User: The target is an HTH-like domain-containing protein from Alphaproteobacteria.

Target sequence: MAFEALVLGLRELHSEAPKGEKVTAIHLFGIRYSAELSTFTMSDLSKIAENAGLSPKYGTEIRKMVRLSRYVEEKIK

Starting minibinder: SIIEVTKSQYNKAIRVVARTLAKALGFDDDDDFDYEFDDDDFVLSFGEELLRRLGSKVVLGREDGRYYIEFVPLDDEDDDD

All structures and binding outcomes here are computational estimates, and none has been measured.

How does a binder variant with A18Q, F27L, K57E and R62Y fare?

Model: Binder Ala18 sits against target His27 and Met65, and Phe27 against target Arg67 and Leu68. Lys57 forms a salt bridge with target Glu73, while Arg62 pairs its backbone with target Lys75 and Lys77.

The variant scores far below the starting design, which remains the incumbent. No reliable complex emerges. Glutamate may repel target Glu73, and glutamine may crowd alanine's space, but the swaps cannot be judged separately.

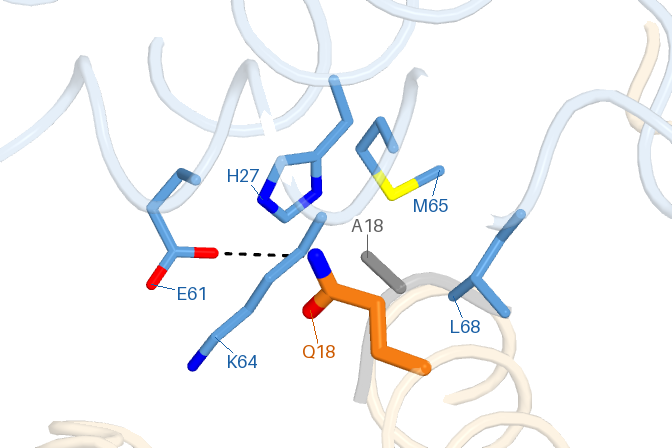
A18Q is shown with the old side chain gray, the new one orange, and target residues including His27, Lys64 and Met65 blue. Dashes in these pictures mark polar contacts in a single prediction; some don't hold up in repeat predictions, and the text doesn't count them.

User: What about V17M, V58R and V59H?

Model: Binder Val17 touches target Val72. On the binder's second strand, Val58 makes backbone hydrogen bonds with target Tyr71 and Glu73, and Val59 lies against target Glu73 and Lys75.

These swaps are predicted to be very damaging, leaving the binder's placement uncertain. Valine favors strand geometry, so losing two neighboring valines may disturb the pairing.

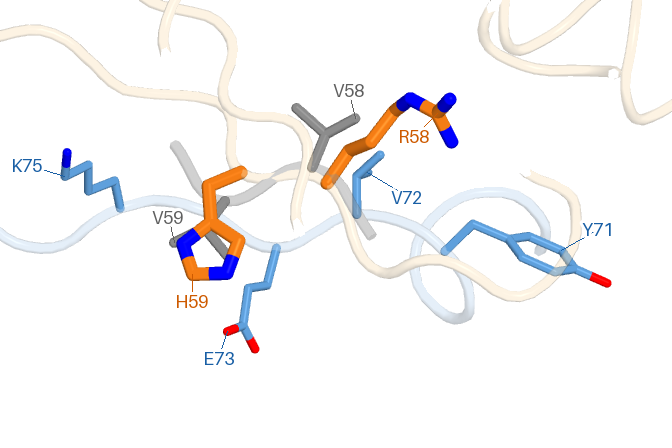
V58R and V59H appear beside target Tyr71, Val72, Glu73 and Lys75.

User: And K7R, V58I and D81Q?

Model: Binder Lys7, in the first helix, and Asp81, at the tail's end, have no lasting target contacts. Val58 supplies backbone pairing.

This variant scores above the incumbent and replaces it. Arg7 gains a salt bridge to target Glu21, Ile58 preserves the pairing, and Gln81 stays free. Binder Arg15 and Glu36 also reach target Thr24 and Val23, respectively. The new salt bridge plausibly contributes, though it is not tested alone.

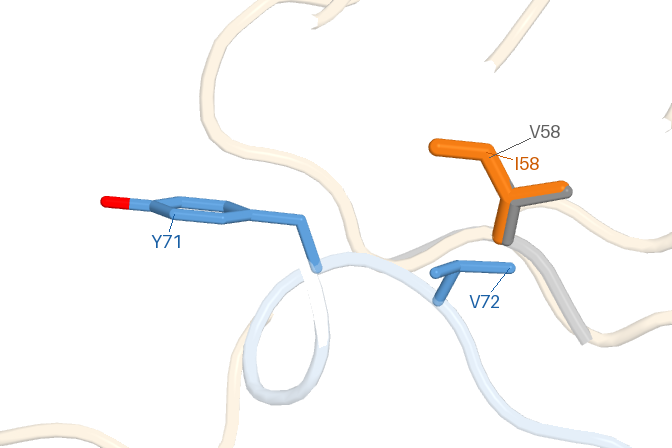
V58I is drawn with target Tyr71 and Val72.

User: What happens with Y10M, F33H and L60R?

Model: Binder Tyr10 grazes target Glu74, and Phe33 rests on target Val23, Tyr58 and Glu61. Leu60 contacts target Val72 and bonds to the backbone of target Glu73 and Lys75.

The result falls far below the incumbent, without a dependable binding arrangement. One likely cost is putting arginine's charge where leucine meets a nonpolar surface.

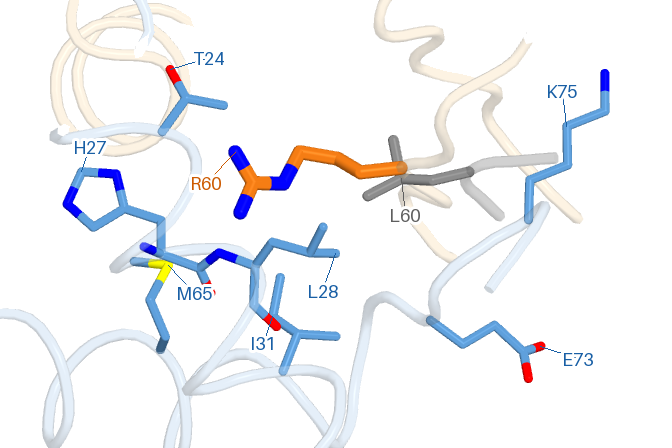
L60R is shown near target residues including His27, Leu28, Ile31 and Met65.

User: How do D34L, V72R and D79L compare?

Model: Binder Asp34, in a loop, only brushes target Val23. The binder's Val72, in its third strand, and Asp79, in its tail helix, lack steady partners.

The combination is predicted to be advantageous and becomes the incumbent. Leu34 meets target Tyr58 and Glu61, Arg72 forms a salt bridge with target Glu73, and Leu79 grazes target Arg70. Binder Lys57 gains hydrogen bonds to the backbone of target Ser69 and Arg70, although Arg15 loses target Thr24. Better charge pairing and extra packing may both help.

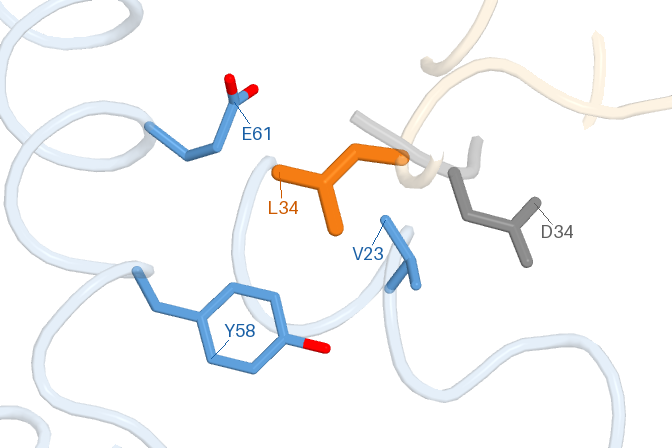
D34L appears with target Val23, Tyr58 and Glu61.

User: What do R7K, L34D, I58V and Q81D do?

Model: All restore starting residues. Binder Arg7 currently pairs with target Glu21, Leu34 touches target Tyr58 and Glu61, and Ile58 provides backbone pairing. Gln81 now hydrogen-bonds to target Ser69 and Arg70.

The variant scores below the incumbent. Positions 7, 34 and 81 lose their contacts, while Val58 keeps its backbone bonds. This suggests that the peripheral contacts are collectively useful.

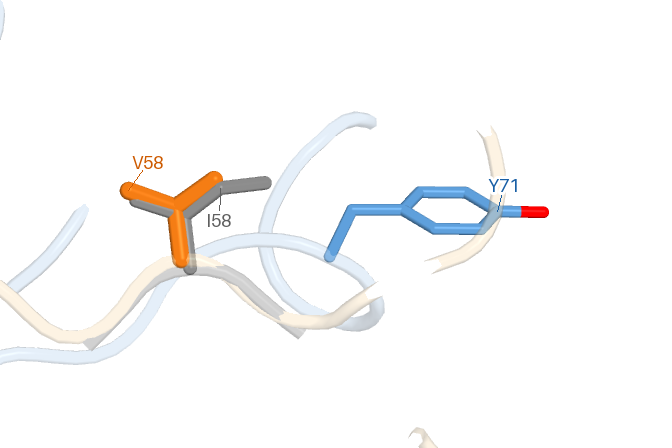
I58V is shown beside target Tyr71.

User: Suppose the swaps are N11R, I14N and V59K.

Model: In the binder's first helix, Asn11 hydrogen-bonds to target Glu21, and Ile14 lies against target Thr24 and His27. Val59 contacts target Glu73 and Lys75.

The set is predicted to be severely damaging, and no trustworthy complex is modelled. Asparagine may sacrifice nonpolar packing at 14, while lysine at 59 could be repelled by target Lys75.

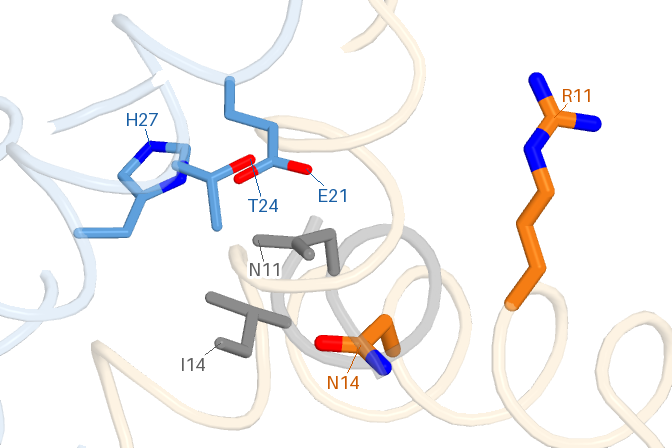
N11R and I14N are overlaid on the incumbent's pose near target Glu21, Thr24 and His27.

User: What about I14A, F27L, I58F and D78L?

Model: Binder Ile14 covers target Thr24 and His27, Phe27 covers target Arg67 and Leu68, and Ile58 pairs with the target backbone. Asp78 bonds through its backbone to target Arg70 but lies near the similarly charged target Glu73.

This scores far below the incumbent, with the binding geometry unresolved. Reduced packing at 14 and 27, or aromatic bulk at 58, may outweigh any relief of repulsion.

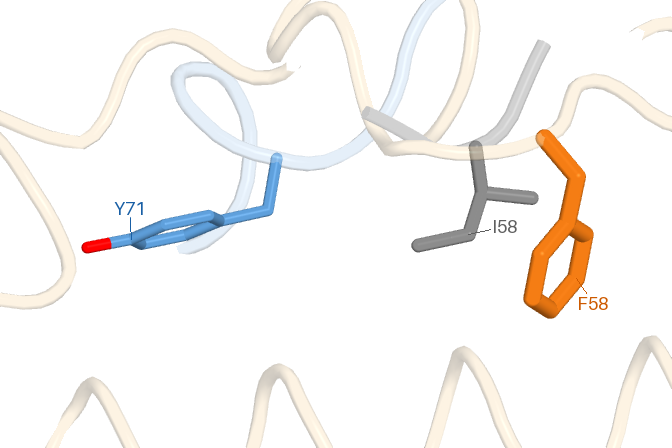
I58F is superimposed on the incumbent's pose beside target Tyr71.

User: And L25Q, Y68N and L74F?

Model: Binder Leu25 and Leu74 both lean on target Tyr71, whereas Tyr68, in the third strand, has no regular target partner.

The prediction is strongly damaging, with no reliable placement. Changing the polarity and shape around target Tyr71 could spoil the fit, and Y68N might weaken the binder's own fold.

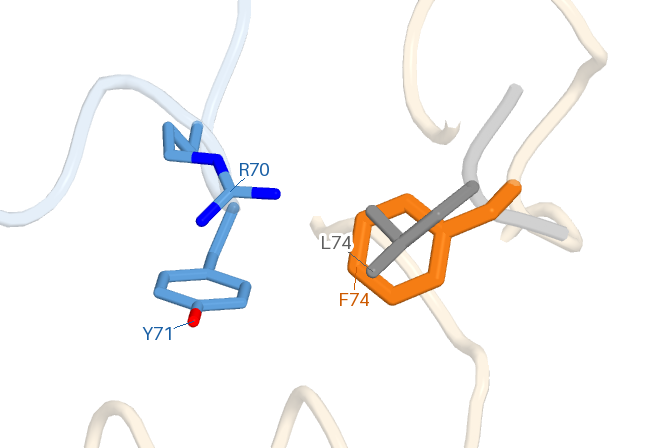
L74F is drawn with target Arg70 and Tyr71.

User: How do A22S, F33W and E63T fare?

Model: Binder Ala22 touches target Lys64 and Leu68, Phe33 now only skims target Lys57 and Tyr58, and Glu63 rests against target Lys77.

The swaps are predicted to be tolerated, scoring about level with the incumbent, which stays. Ser22 retains target Lys64, Trp33 meets target Lys57, and Thr63 retains target Lys77. Binder Asn11 gains a hydrogen bond as Ala18 loses one, so small effects may cancel.

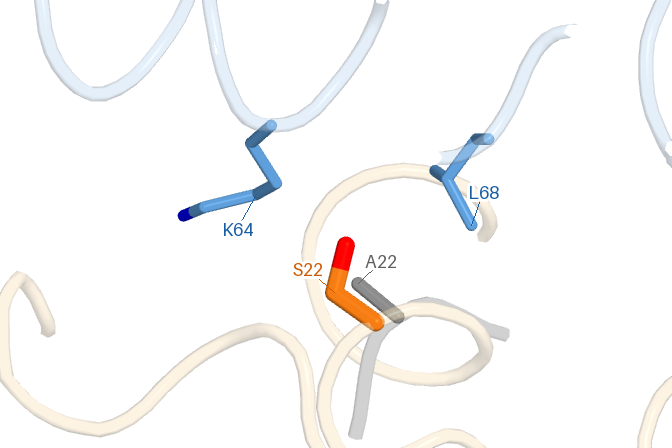
A22S appears beside target Lys64 and Leu68.

User: What follows from N11H, R62Y, L74W and Q81Y?

Model: Binder Asn11 bonds to target Glu21, Arg62 pairs with the backbone of target Lys75 and Lys77, Leu74 touches target Tyr71, and Gln81 bonds to target Ser69 and Arg70.

The variant lands far below the incumbent and yields no convincing complex. Rigid rings may fit these sites poorly, though no single swap can be blamed.

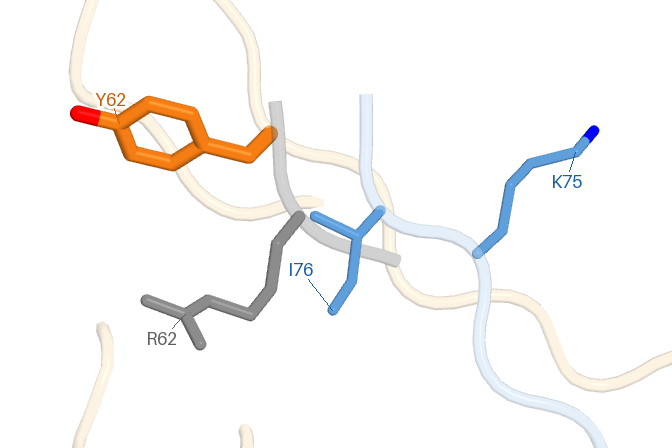
R62Y is laid onto the incumbent's pose by target Lys75 and Ile76.

User: What about I14V, D32V, S56E and Q81R?

Model: Binder Ile14 contacts target Thr24 and His27, and Gln81 engages target Ser69 and Arg70. In the binder's loops, Asp32 is free and Ser56 brushes target Tyr71.

This variant scores above the incumbent and takes its place. Val14 keeps both partners and adds target Leu28. Arg81 hydrogen-bonds to target Ser34 and the backbone of target Ser69 while holding on to target Arg70. Val32 and Glu56 make only glancing contacts, and binder Asn11 trades its hydrogen bond to target Glu21 for one to target Thr24. A snugger helix and arginine's longer reach are plausible contributors.

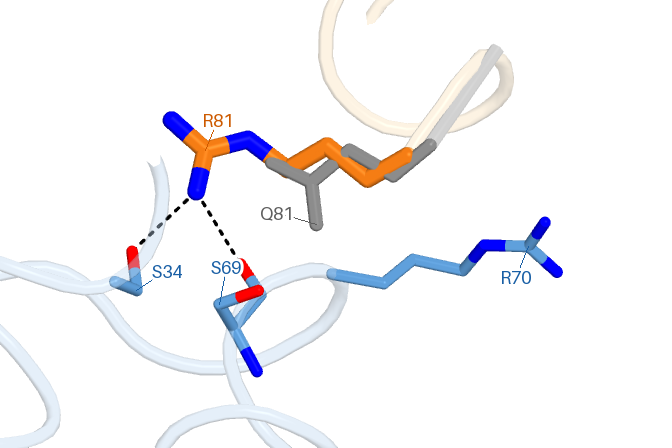
Q81R is shown with target Ser34, Ser69 and Arg70.

User: And F33V, L60A and L79A?

Model: Binder Phe33 touches target Glu61, Leu60 rests on target Val72 within the paired strand, and Leu79 bonds through its backbone to target Arg70.

Together they are predicted to be highly damaging, with no settled binding mode. Alanine can still make backbone bonds, so lost side-chain packing or weaker strand preference at 60 is a reasonable suspect.

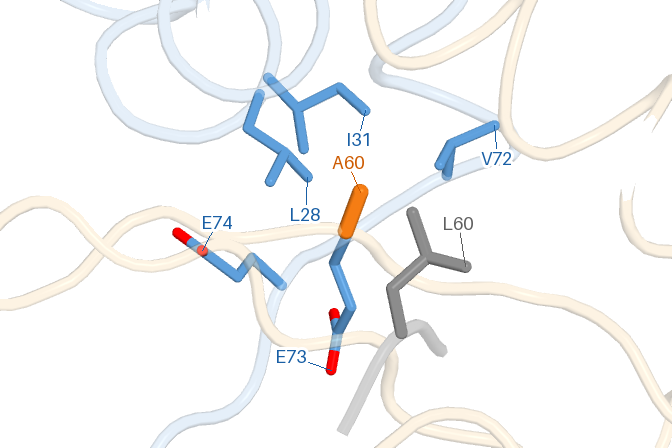
L60A is overlaid on the incumbent's pose near target residues including Leu28, Ile31 and Val72.

User: How does a variant with V14I, L34D and R81D do?

Model: Binder Val14 contacts target Thr24, His27 and Leu28, Leu34 no longer has a steady partner, and Arg81 engages target Ser34, Ser69 and Arg70.

It scores below the incumbent. Ile14 touches only target Thr24, and neither aspartate holds a contact. This supports a role for Val14, Arg81 or both, without separating them from the swap at 34.

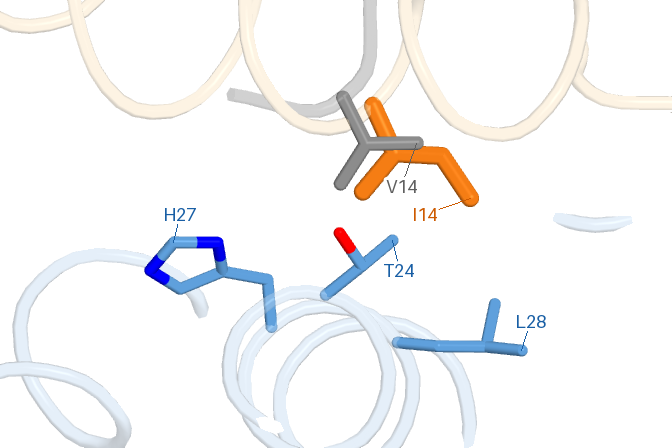
V14I appears with target Thr24, His27 and Leu28.

User: What happens with D31Y, L34D and E56L?

Model: All lie in binder loops. Asp31 grazes target Glu61, Glu56 grazes target Tyr71, and Leu34 has no persistent contact.

The variant scores far below the incumbent and cannot be placed reliably. Those sparse contacts do not explain so large a drop.

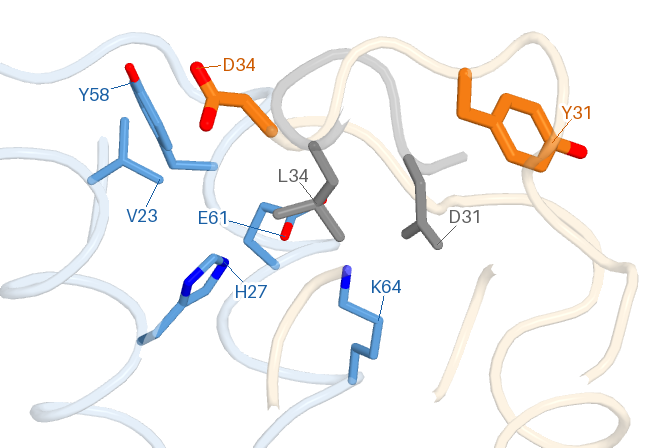
L34D and D31Y are superimposed on the incumbent's pose near target residues including Val23, Tyr58 and Glu61.

User: What about A18M, E63R and D64L?

Model: Binder Ala18 nestles against target His27 and Met65, with a backbone hydrogen bond to target Lys64. Glu63 contacts target Lys77, which Asp64 only brushes.

These swaps are predicted to be damaging. Met18 spreads across target His27, Glu61, Lys64 and Met65, but binder Ala22 loses target Lys64 and Leu68. Arg63 still touches target Lys77, and Leu64 is free. Methionine may prop the helix away from the target despite its own broader contact.

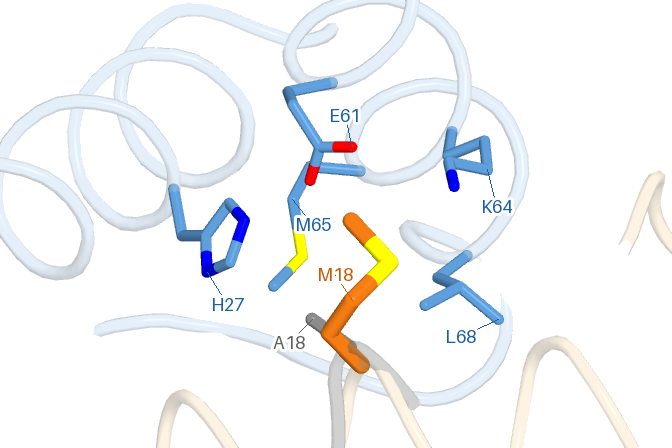
A18M is drawn among target His27, Glu61, Lys64, Met65 and Leu68.

User: And L21W, V32H, G55F and R81Y?

Model: Binder Leu21 sits on target Leu68, and Arg81 bonds to target Ser34, Ser69 and Arg70. Val32 and Gly55 lightly touch target Glu61 and Tyr71, respectively.

The set scores far below the incumbent, with no credible docking arrangement. Tryptophan could overfill the helix contact, and replacing glycine could strain its loop.

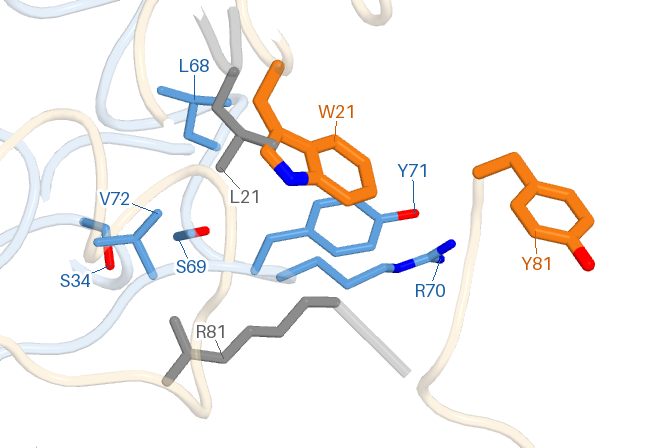
R81Y and L21W are laid onto the incumbent's pose near target residues including Ser34, Leu68 and Arg70.

User: How do V17L, A18P and I58V compare?

Model: Binder Val17 touches target Val72. Ala18 meets target His27 and Met65 and bonds to target Lys64, while Ile58 pairs with target Tyr71 and Glu73.

They are predicted to be very damaging. The new residues keep most of those contacts, but the bond to target Lys64 disappears, and binder Ala22 loses target Lys64 and Leu68. Proline lacks the backbone hydrogen that a helix needs and probably distorts this one.

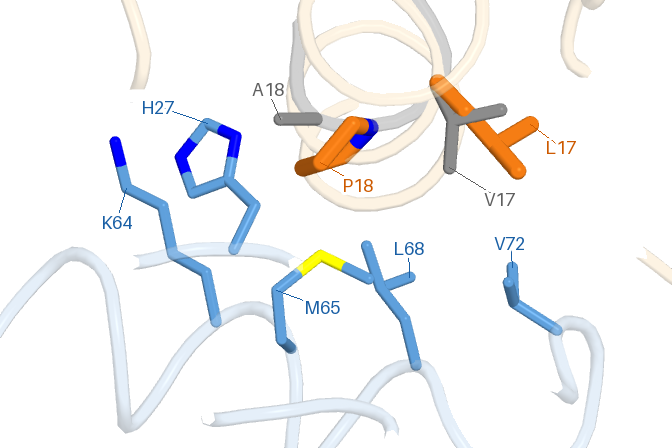
A18P and V17L appear with target His27, Lys64, Met65, Leu68 and Val72.

User: What do N11H, F27D and I58R do?

Model: Binder Asn11 hydrogen-bonds to target Thr24 and the backbone of target Gly20. Phe27 covers target Arg67 and Leu68, and Ile58 supplies strand pairing.

This variant scores far below the incumbent, and its position on the target is uncertain. Aspartate is probably a poor partner for target Leu68, and the other swaps may disturb hydrogen bonding.

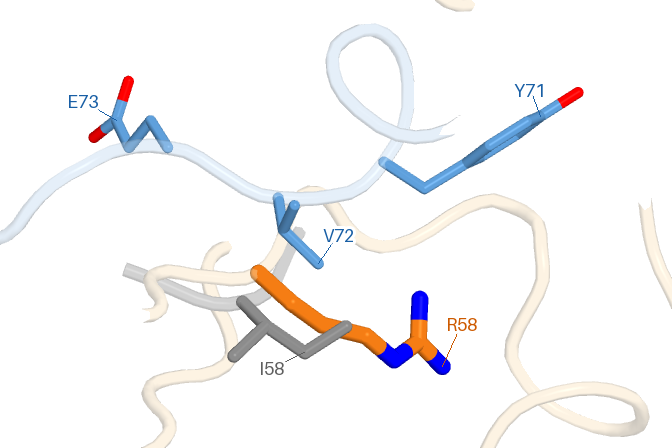
I58R is shown beside target Tyr71, Val72 and Glu73.

User: Which design is best overall, and what does this target want?

Model: The best carries K7R, I14V, D32V, D34L, S56E, V58I, V72R, D79L and D81R, and scores far above the start, with a confidently predicted interface.

Its sequence is: SIIEVTRSQYNKAVRVVARTLAKALGFDDDDVFLYEFDDDDFVLSFGEELLRRLGEKIVLGREDGRYYIEFRPLDDEDLDR

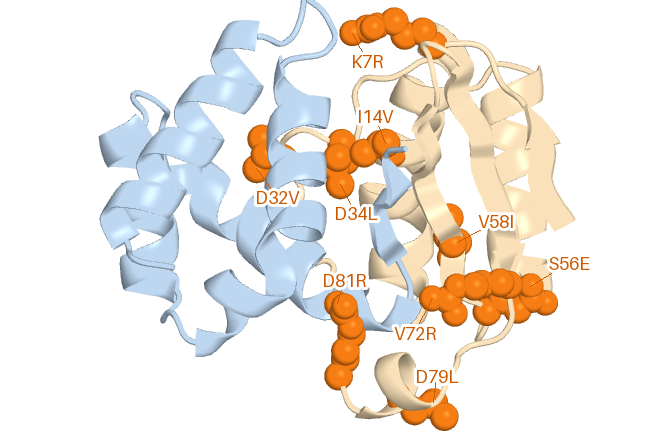
The whole final complex shows the target in pale blue, the binder in pale orange, and side chains that differ from the start as orange spheres.

The predictions favor a closely fitting first helix, with Asn11 hydrogen-bonding to target Gly20 and Thr24, compact Val14 against target Thr24, His27 and Leu28, and small residues at 18 and 22. Nonpolar binder Val17, Leu21, Leu25, Phe27 and Leu74 cover the patch formed by target Leu68, Tyr71 and Val72.

They also favor a binder strand pairing with the target backbone from Tyr71 to Lys77, with isoleucine or valine at 58, valine at 59, leucine at 60 and Arg62 retained. Around this core, long positive side chains find partners: Arg7 with target Glu21, Arg72 with target Glu73, Lys57 with the backbone of target Ser69 and Arg70, and Arg81 with target Ser34 and Ser69.

Because the swaps come in groups, the cautions are inferences. The predictions disfavor bulk or proline at 18, charged or undersized residues in the nonpolar core, arginine at 58, larger aromatics at 21 and 74, and aspartate at 81.